The target is RlfB, a bacterial protein, or possibly one domain of it. Its binding site spans helices, strands and loops, and mixes many arginines and lysines with several aromatic side chains.

Target sequence: MTLPPFLNLPDEAAYRAHFNANFVHAEVTTHHGIRVHFKEADFGHAFFESTQRNGVKDQFSADRSQRMDWILHTINDANADWYKGWIRRTKTYDSTRSVAVACGDFVVVLRFHARRDGQLAANFMTCYFADNSIGKIRQSPAWALEECRTALGV

Starting minibinder, 67 residues: MNRLERLFEKFRDADQADAKDLQRQILDAAEEQGISPEEFLDYADDYLTDDPYGNDKDFNLEAFLSQ

Here is the predicted structure of the unmutated complex.
């Protein structure tokens, strides 16, 4: 498994500009050709830490941000491993929500939906380096494209 | 998607300045819907943590409630 070099930018503003230009305002797809949408607000969730552990992301993380280009690599790699999402509230694995895509220990989390034109699309939810939990993630049932399509009626 | 889920999504995406007001709305919605403490924890964990298996990495309920 080969991930790209770390992204080394001078500050939070530079990382935010890179995210907006290369993810929010770009056409990003998975290796299946599925469009993945990124929102400007995703930056404040995916690349910040919660120092008070109260659900509020209050501190910029260069450590998280240096892996930003790993997102594109991971969703474009046909050899990346795709897993159904675990939903704690229902205690079920879901083929459309919290779907985890793993390259090594790096995880990208997606949520799928059906567009009005009947095309499958995804929203980027978050990403993280899953060092201690990667084994549990990789024990999840495999995600399958056709199962996801069936669940969303596309 | 129910009102509580929509509020958690807003909280997840919110700037810090809006977080306290959204937290109040979340708690009000949970009370109005009769959500048990256990179910509330599962909602919060599903929306506010990144790693579903990384026990409370970004979230602690006591910390959430006291903000």
């Amino acid at each position: 498994m080969t991930l790209p070099p770390f992204l080394n930018l001078p500050d939070e503003a530079a990382y935010r500009a890179h995210f907006n230009a290369n993810f929010v305002h770009a056409e990003v797809t998975t290796h299946h050709g599925i469009r993945v949408h990124f929102k400007e607000a995703d930056f404040g969730h995916a690349f910040f830490e919660s120092t008070q552990r109260n659900g509020v992301k209050d501190q910029f993380s260069a450590d998280r941000s240096q892996r930003m280009d790993w997102i594109l690599h991971t969703i474009n790699d046909a050899n990346a491993d795709w897993y159904k999402g675990w939903i704690r509230r229902t205690k079920t694995y879901d083929s459309t929500r919290s779907v985890a895509v793993a390259c090594g220990d790096f995880v990208v989390v997606l949520r799928f939906h059906a567009r009005r034109d009947g095309q499958l699309a995804a929203n980027f939810m978050t990403c993280y380096f899953a060092d201690n939990s990667i084994g549990k993630i990789r024990q999840s049932p495999a995600w399958a494209l056709e199962e996801c399509r069936t669940a969303l009626g596309v | 998607m129910n009102r509580l889920e929509r509020l958690f999504e807003k909280f997840r995406d919110a700037d810090q300045a809006d977080a306290k007001d959204l937290q109040r709305q979340i708690l009000d919605a949970a009370e109005e819907q009769g959500i048990s403490p256990e179910e509330f924890l599962d909602y919060a964990d599903d929306y506010l943590t990144d790693d579903p298996y990384g026990n409370d990495k970004d979230f602690n309920l006591e910390a959430f409630l006291s903000q």

All structures and binding effects here come from computation, not experiment. Each mutant is built on the current lead and compared with it.

## Mutant 1: R12N

As far as binding goes, R12N is predicted to be strongly detrimental. In binder helix 1, arginine hydrogen-bonds to target H45 and the M125 backbone, and lies against both residues. Asparagine keeps H45 but loses M125, suggesting that reach matters here.

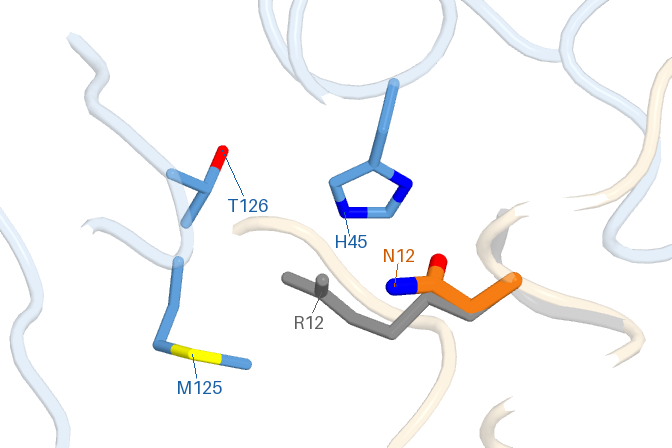
R12N near target H45, M125 and T126, with the old side chain gray, the new one orange and target residues blue. Throughout, dashed lines are the polar contacts of just the one model drawn; the description keeps to bonds found in a majority of the models.

## Mutant 2: E5Q, D50L, F59Y

Predicted affinity decreases following E5Q, D50L and F59Y. Binder Q5, in helix 1, loses the salt bridge to target R89. In the binder's long loop, L50 still touches target T126 and Y128 but cannot hydrogen-bond to H45 and T126 or pair with K57 and R64. Binder Y59 only grazes the target. Any of these could contribute.

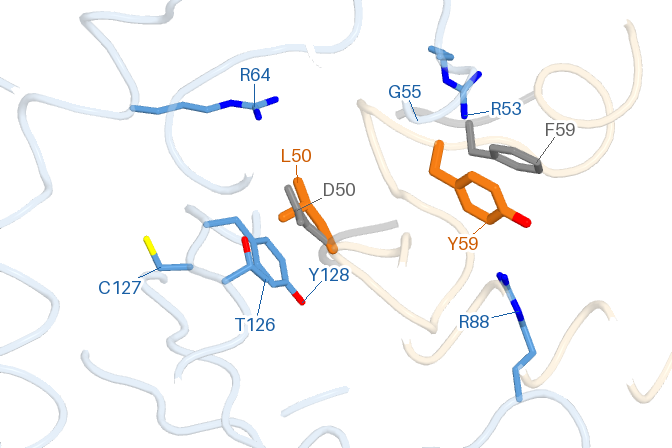
D50L and F59Y with target R53, G55, R64, T126 and Y128.

## Mutant 3: D50N

If we introduce D50N, we can expect roughly steady binding. Asparagine gives up the salt bridges to target K57 and R64 but keeps the hydrogen bonds to H45 and T126. The charge therefore looks dispensable when shape and hydrogen bonding are preserved.

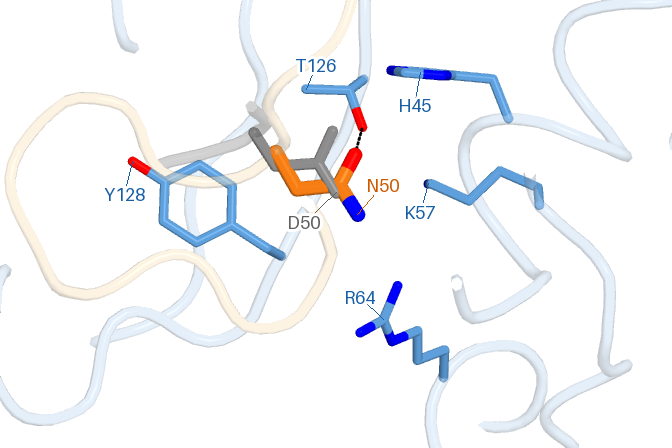
D50N among target H45, K57, R64, T126 and Y128.

## Mutant 4: E9A, D58E, N60V

Together, E9A, D58E and N60V are a large predicted regression. In the lead, binder E9 pairs with target R111, binder D58 with target K57 and R64, and binder N60 makes a backbone hydrogen bond with target R53. The mutant cannot be placed reliably, so its contacts offer no explanation.

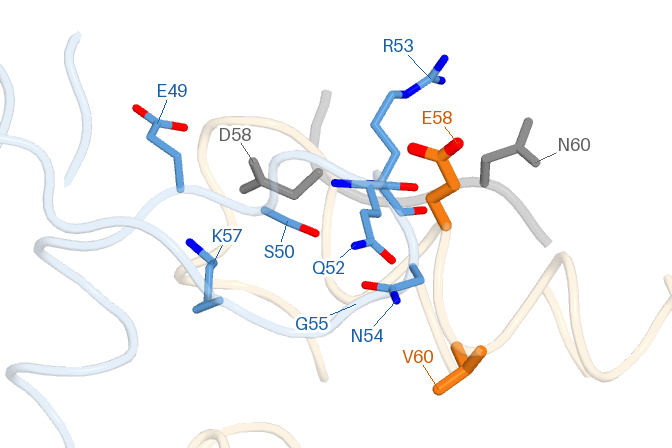
D58E and N60V overlaid on the lead's pose, near target E49, R53 and K57.

## Mutant 5: G54N

G54N is predicted to roughly preserve affinity. Neither residue at this binder loop position holds a stable target contact, which may explain the tolerance, though salt bridges rearrange elsewhere.

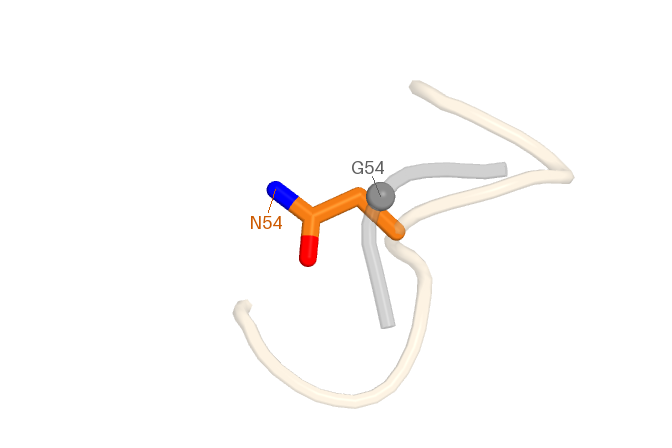
G54N, with no target residue close enough to draw.

## Mutant 6: Q16N, A17L, D50E

For binding, Q16N, A17L and D50E are predicted to be very detrimental. In binder helix 2, the shorter N16 keeps only faint contact with target V56 and D58, and position 17 stays off the interface. Binder E50 retains its salt bridges but loses target H45 and Y128. Extra length may fit poorly there, although no swap is isolated.

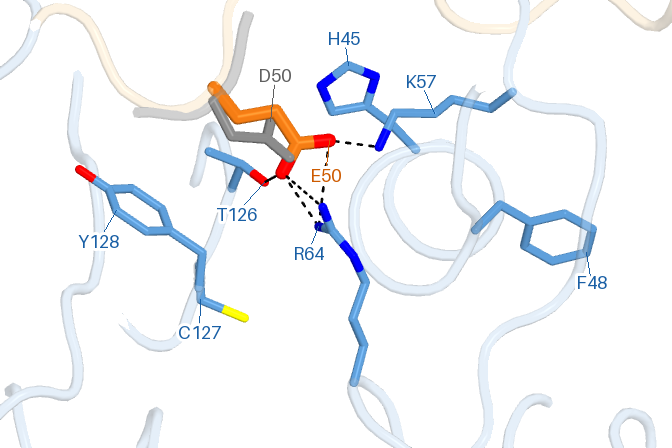
D50E among target H45, K57, R64, T126 and Y128.

## Mutant 7: D42E, K57S, A63D

With D42E, K57S and A63D, modelled affinity falls. In binder helix 3, E42 keeps the bridge to target K91 but leaves R88. Binder S57 gains a backbone hydrogen bond to target R53, and binder D63 still touches target N54. These mixed changes do not clearly explain the drop.

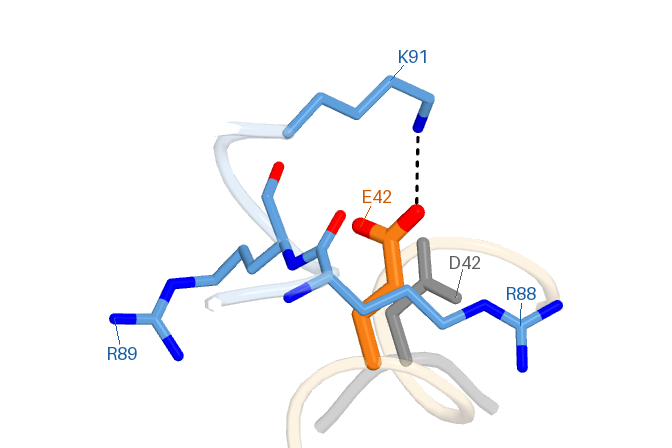
D42E beside target R88, R89 and K91.

## Mutant 8: D58L

Introduce D58L and we can expect much looser binding. The binder's aspartate pairs with target K57 and R64, despite the like charge of target E49 nearby. Leucine may suit this charged patch badly, or disturb the binder loop, but no dependable pose emerges to tell us.

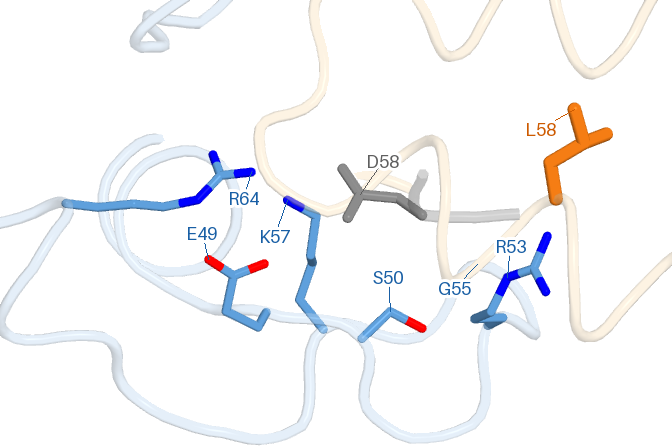
D58L overlaid on the lead's pose, near target E49, K57 and R64.

## Mutant 9: Y47G

Y47G brings little predicted change. Removing this helix 3 side chain costs a hydrogen bond to target R97. That bond seems expendable, although new contacts, including binder P52 against target W86, may compensate.

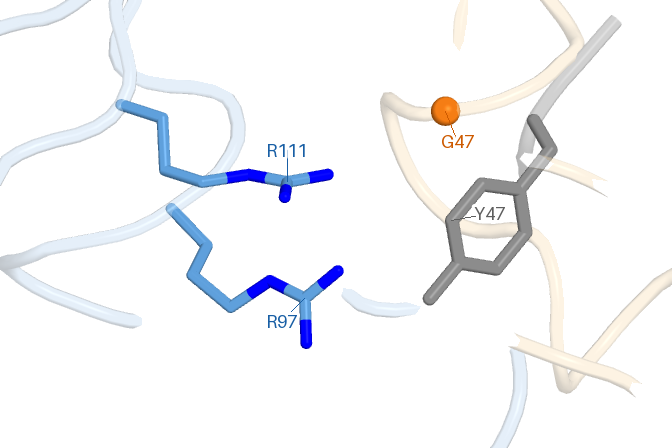
Y47G near target R97 and R111.

## Mutant 10: E5A, Y53F, F64E

E5A, Y53F and F64E are predicted to reduce affinity sharply. Binder F53 keeps tyrosine's contacts with target W86, K136 and I137. However, binder A5 loses target R89, binder E64 in helix 4 loses target N54, and the pose shifts. The lost contacts are plausible causes, but the swaps cannot be separated.

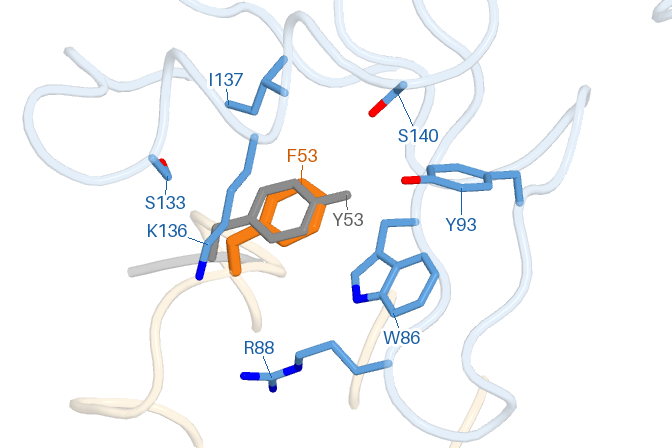
Y53F among target W86, Y93, K136 and I137.

## Mutant 11: M1V, L48I, F59L

For binding, M1V, L48I and F59L are detrimental in the model. Binder V1 loses a marginal contact with target R111, while binder I48 gains a backbone hydrogen bond to target H45 and rests on G55. Binder L59 keeps target N54 but loses G55, and binder F64 leaves target N54. Thinner coverage of that target loop may be the cost.

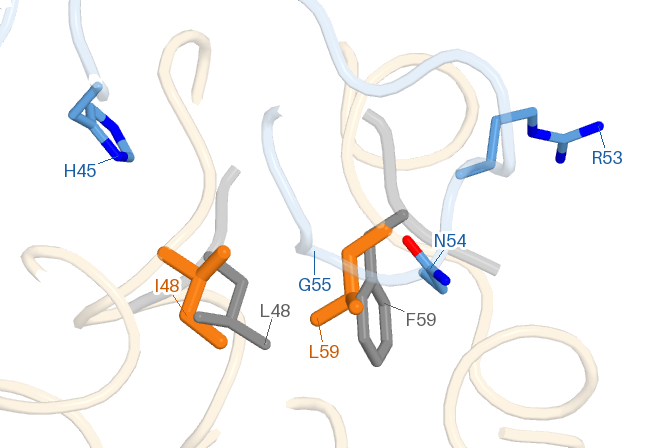
F59L and L48I with target H45, R53, N54 and G55.

## Mutant 12: Q16W, D45L, F64N

Computed affinity drops steeply following Q16W, D45L and F64N. In the lead, binder Q16 meets target V56 and D58, binder D45 pairs with target R88, and binder F64 touches target N54. All three change character, and without a trustworthy pose none can be singled out.

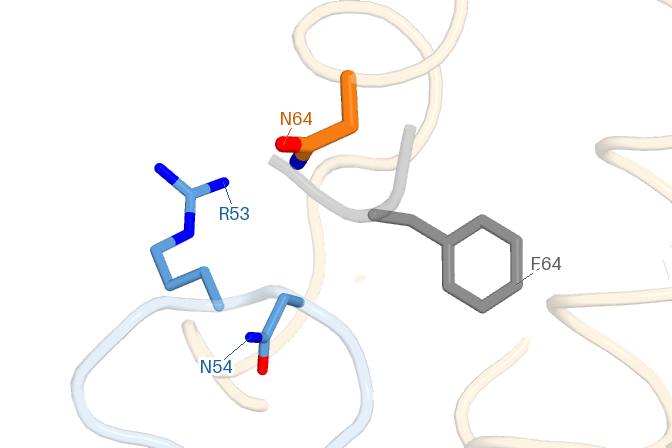
F64N overlaid on the lead's pose, near target R53 and N54.

## Mutant 13: Q67L

With Q67L, we can expect tighter binding. The binder's C-terminal glutamine hydrogen-bonds to target N54, whereas leucine rests against both N54 and V56. Nonpolar contact with the valine seems to outweigh losing that bond and the bridge from binder D58 to target R64. Q67L joins the current lead.

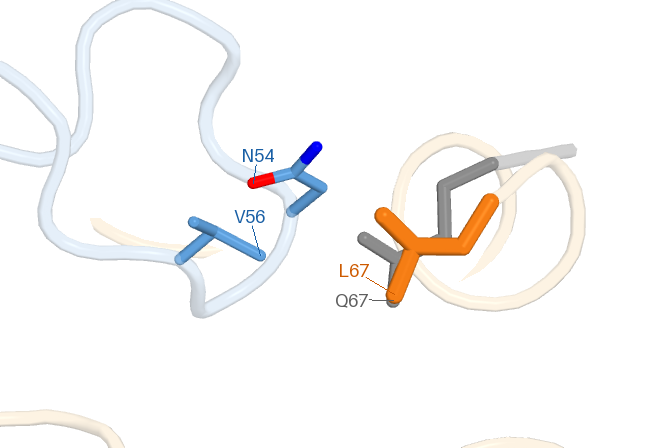
Q67L beside target N54 and V56.

## Mutant 14: Q16M, L48Y, N55A

Q16M, L48Y and N55A amount to a large predicted regression. Binder M16 keeps target V56 and D58, while binder positions 48 and 55 lose only faint contacts. These changes explain little, though binder D46 loosens its hold on target R88 and R89, hinting at an indirect effect.

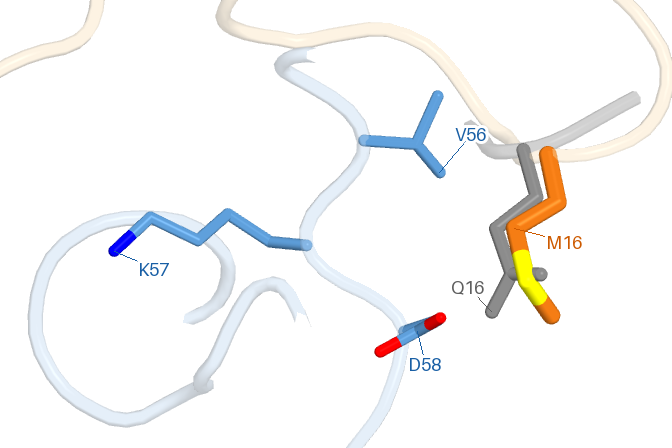
Q16M beside target V56, K57 and D58.

## Mutant 15: A63N

A63N is predicted to leave affinity about the same. In binder helix 4, asparagine keeps the contact with target N54 and adds a hydrogen bond to the target Q52 backbone. That bond may only replace one with water. The swap is not kept.

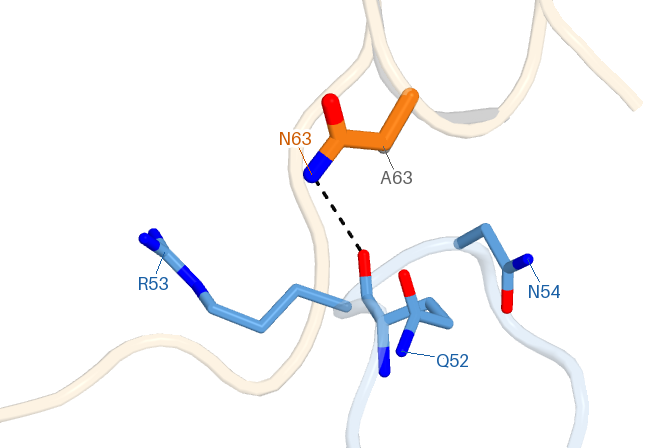
A63N near target Q52, R53 and N54.

## Mutant 16: D45I

As far as binding goes, D45I is predicted to be beneficial. Isoleucine in helix 3 gives up the salt bridge to target R88 but stays against it, plausibly along the arginine's nonpolar stem. Binder P52 also gains contact with target W86, and binder Y53 hydrogen-bonds to target Y93, although binder L67 leaves target N54. Leucine here came with other swaps, so it offers no fair comparison. D45I is carried forward.

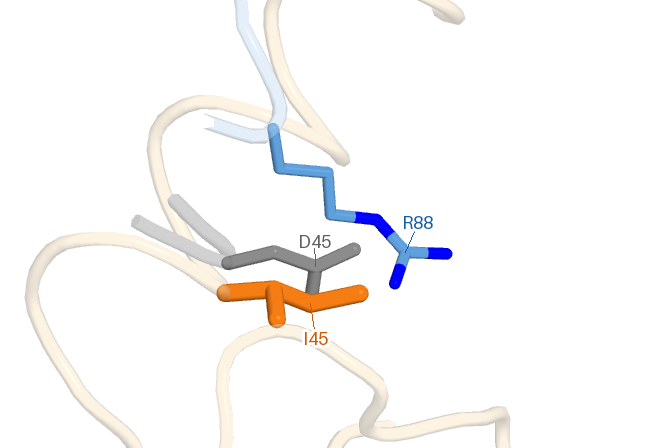
D45I beside target R88.

## Mutant 17: Y53W, G54N, N55G

Predicted affinity increases following Y53W, G54N and N55G. Binder W53 lies against target W86, Y93 and K136, giving up the Y93 hydrogen bond and contacts with S133 and I137. Binder position 54 loses a backbone hydrogen bond to target R88, which now pairs with binder D56, and binder G55 makes no stable contact. The larger ring may suit this aromatic patch, or glycine may relax the loop. G54N alone was about neutral on an earlier lead, but credit stays with the trio, which is kept.

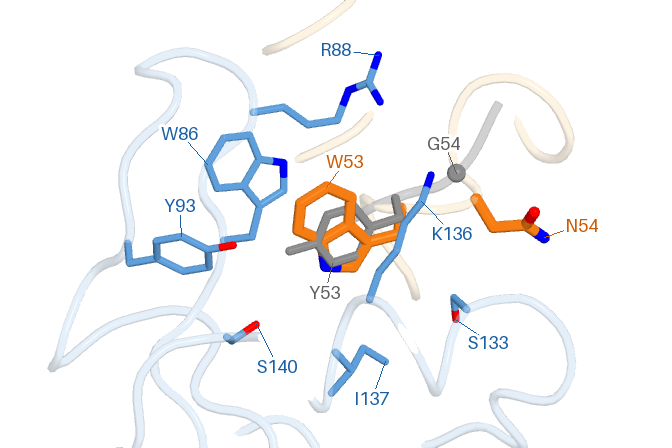
Y53W and G54N with target W86, R88, Y93, K136 and I137.

## What the target wants

The best design combines D45I, Y53W, G54N, N55G and Q67L. It is predicted to bind far better than the start, with a confidently modelled interface.

Final sequence: MNRLERLFEKFRDADQADAKDLQRQILDAAEEQGISPEEFLDYAIDYLTDDPWNGDKDFNLEAFLSL

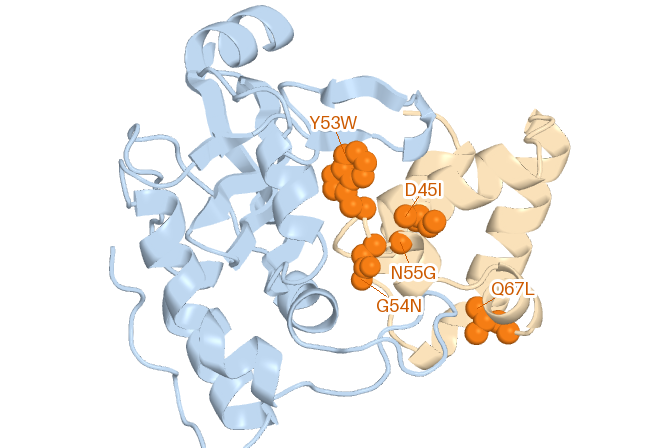
The final complex, with the target pale blue, the binder pale orange and side chains that differ from the start as orange spheres.

The predictions favor a long arginine at binder position 12, reaching target H45 and M125, and a compact hydrogen-bonding residue, aspartate or asparagine, at binder 50 for target H45 and T126. Binder acids at 5, 9, 13, 39, 42 and 56 meet the target's positive charges, though none is tested alone.

They also favor nonpolar side chains at binder 45, against target R88, and binder 67, against target V56. Tryptophan at binder 53, accompanied by asparagine and glycine at 54 and 55, suits target W86 and Y93. Binder Q16, F59 and F64 cover the target loop around N54 to V56 and are prudent to keep, although the evidence comes only from combined swaps.

Avoid asparagine at binder 12 and leucine at binder 58, even though binder D58 has no stable target contact in the final model. Treat leucine or glutamate at binder 50 with caution. An added hydrogen bond need not improve predicted binding, and some polar contacts are better traded for nonpolar ones.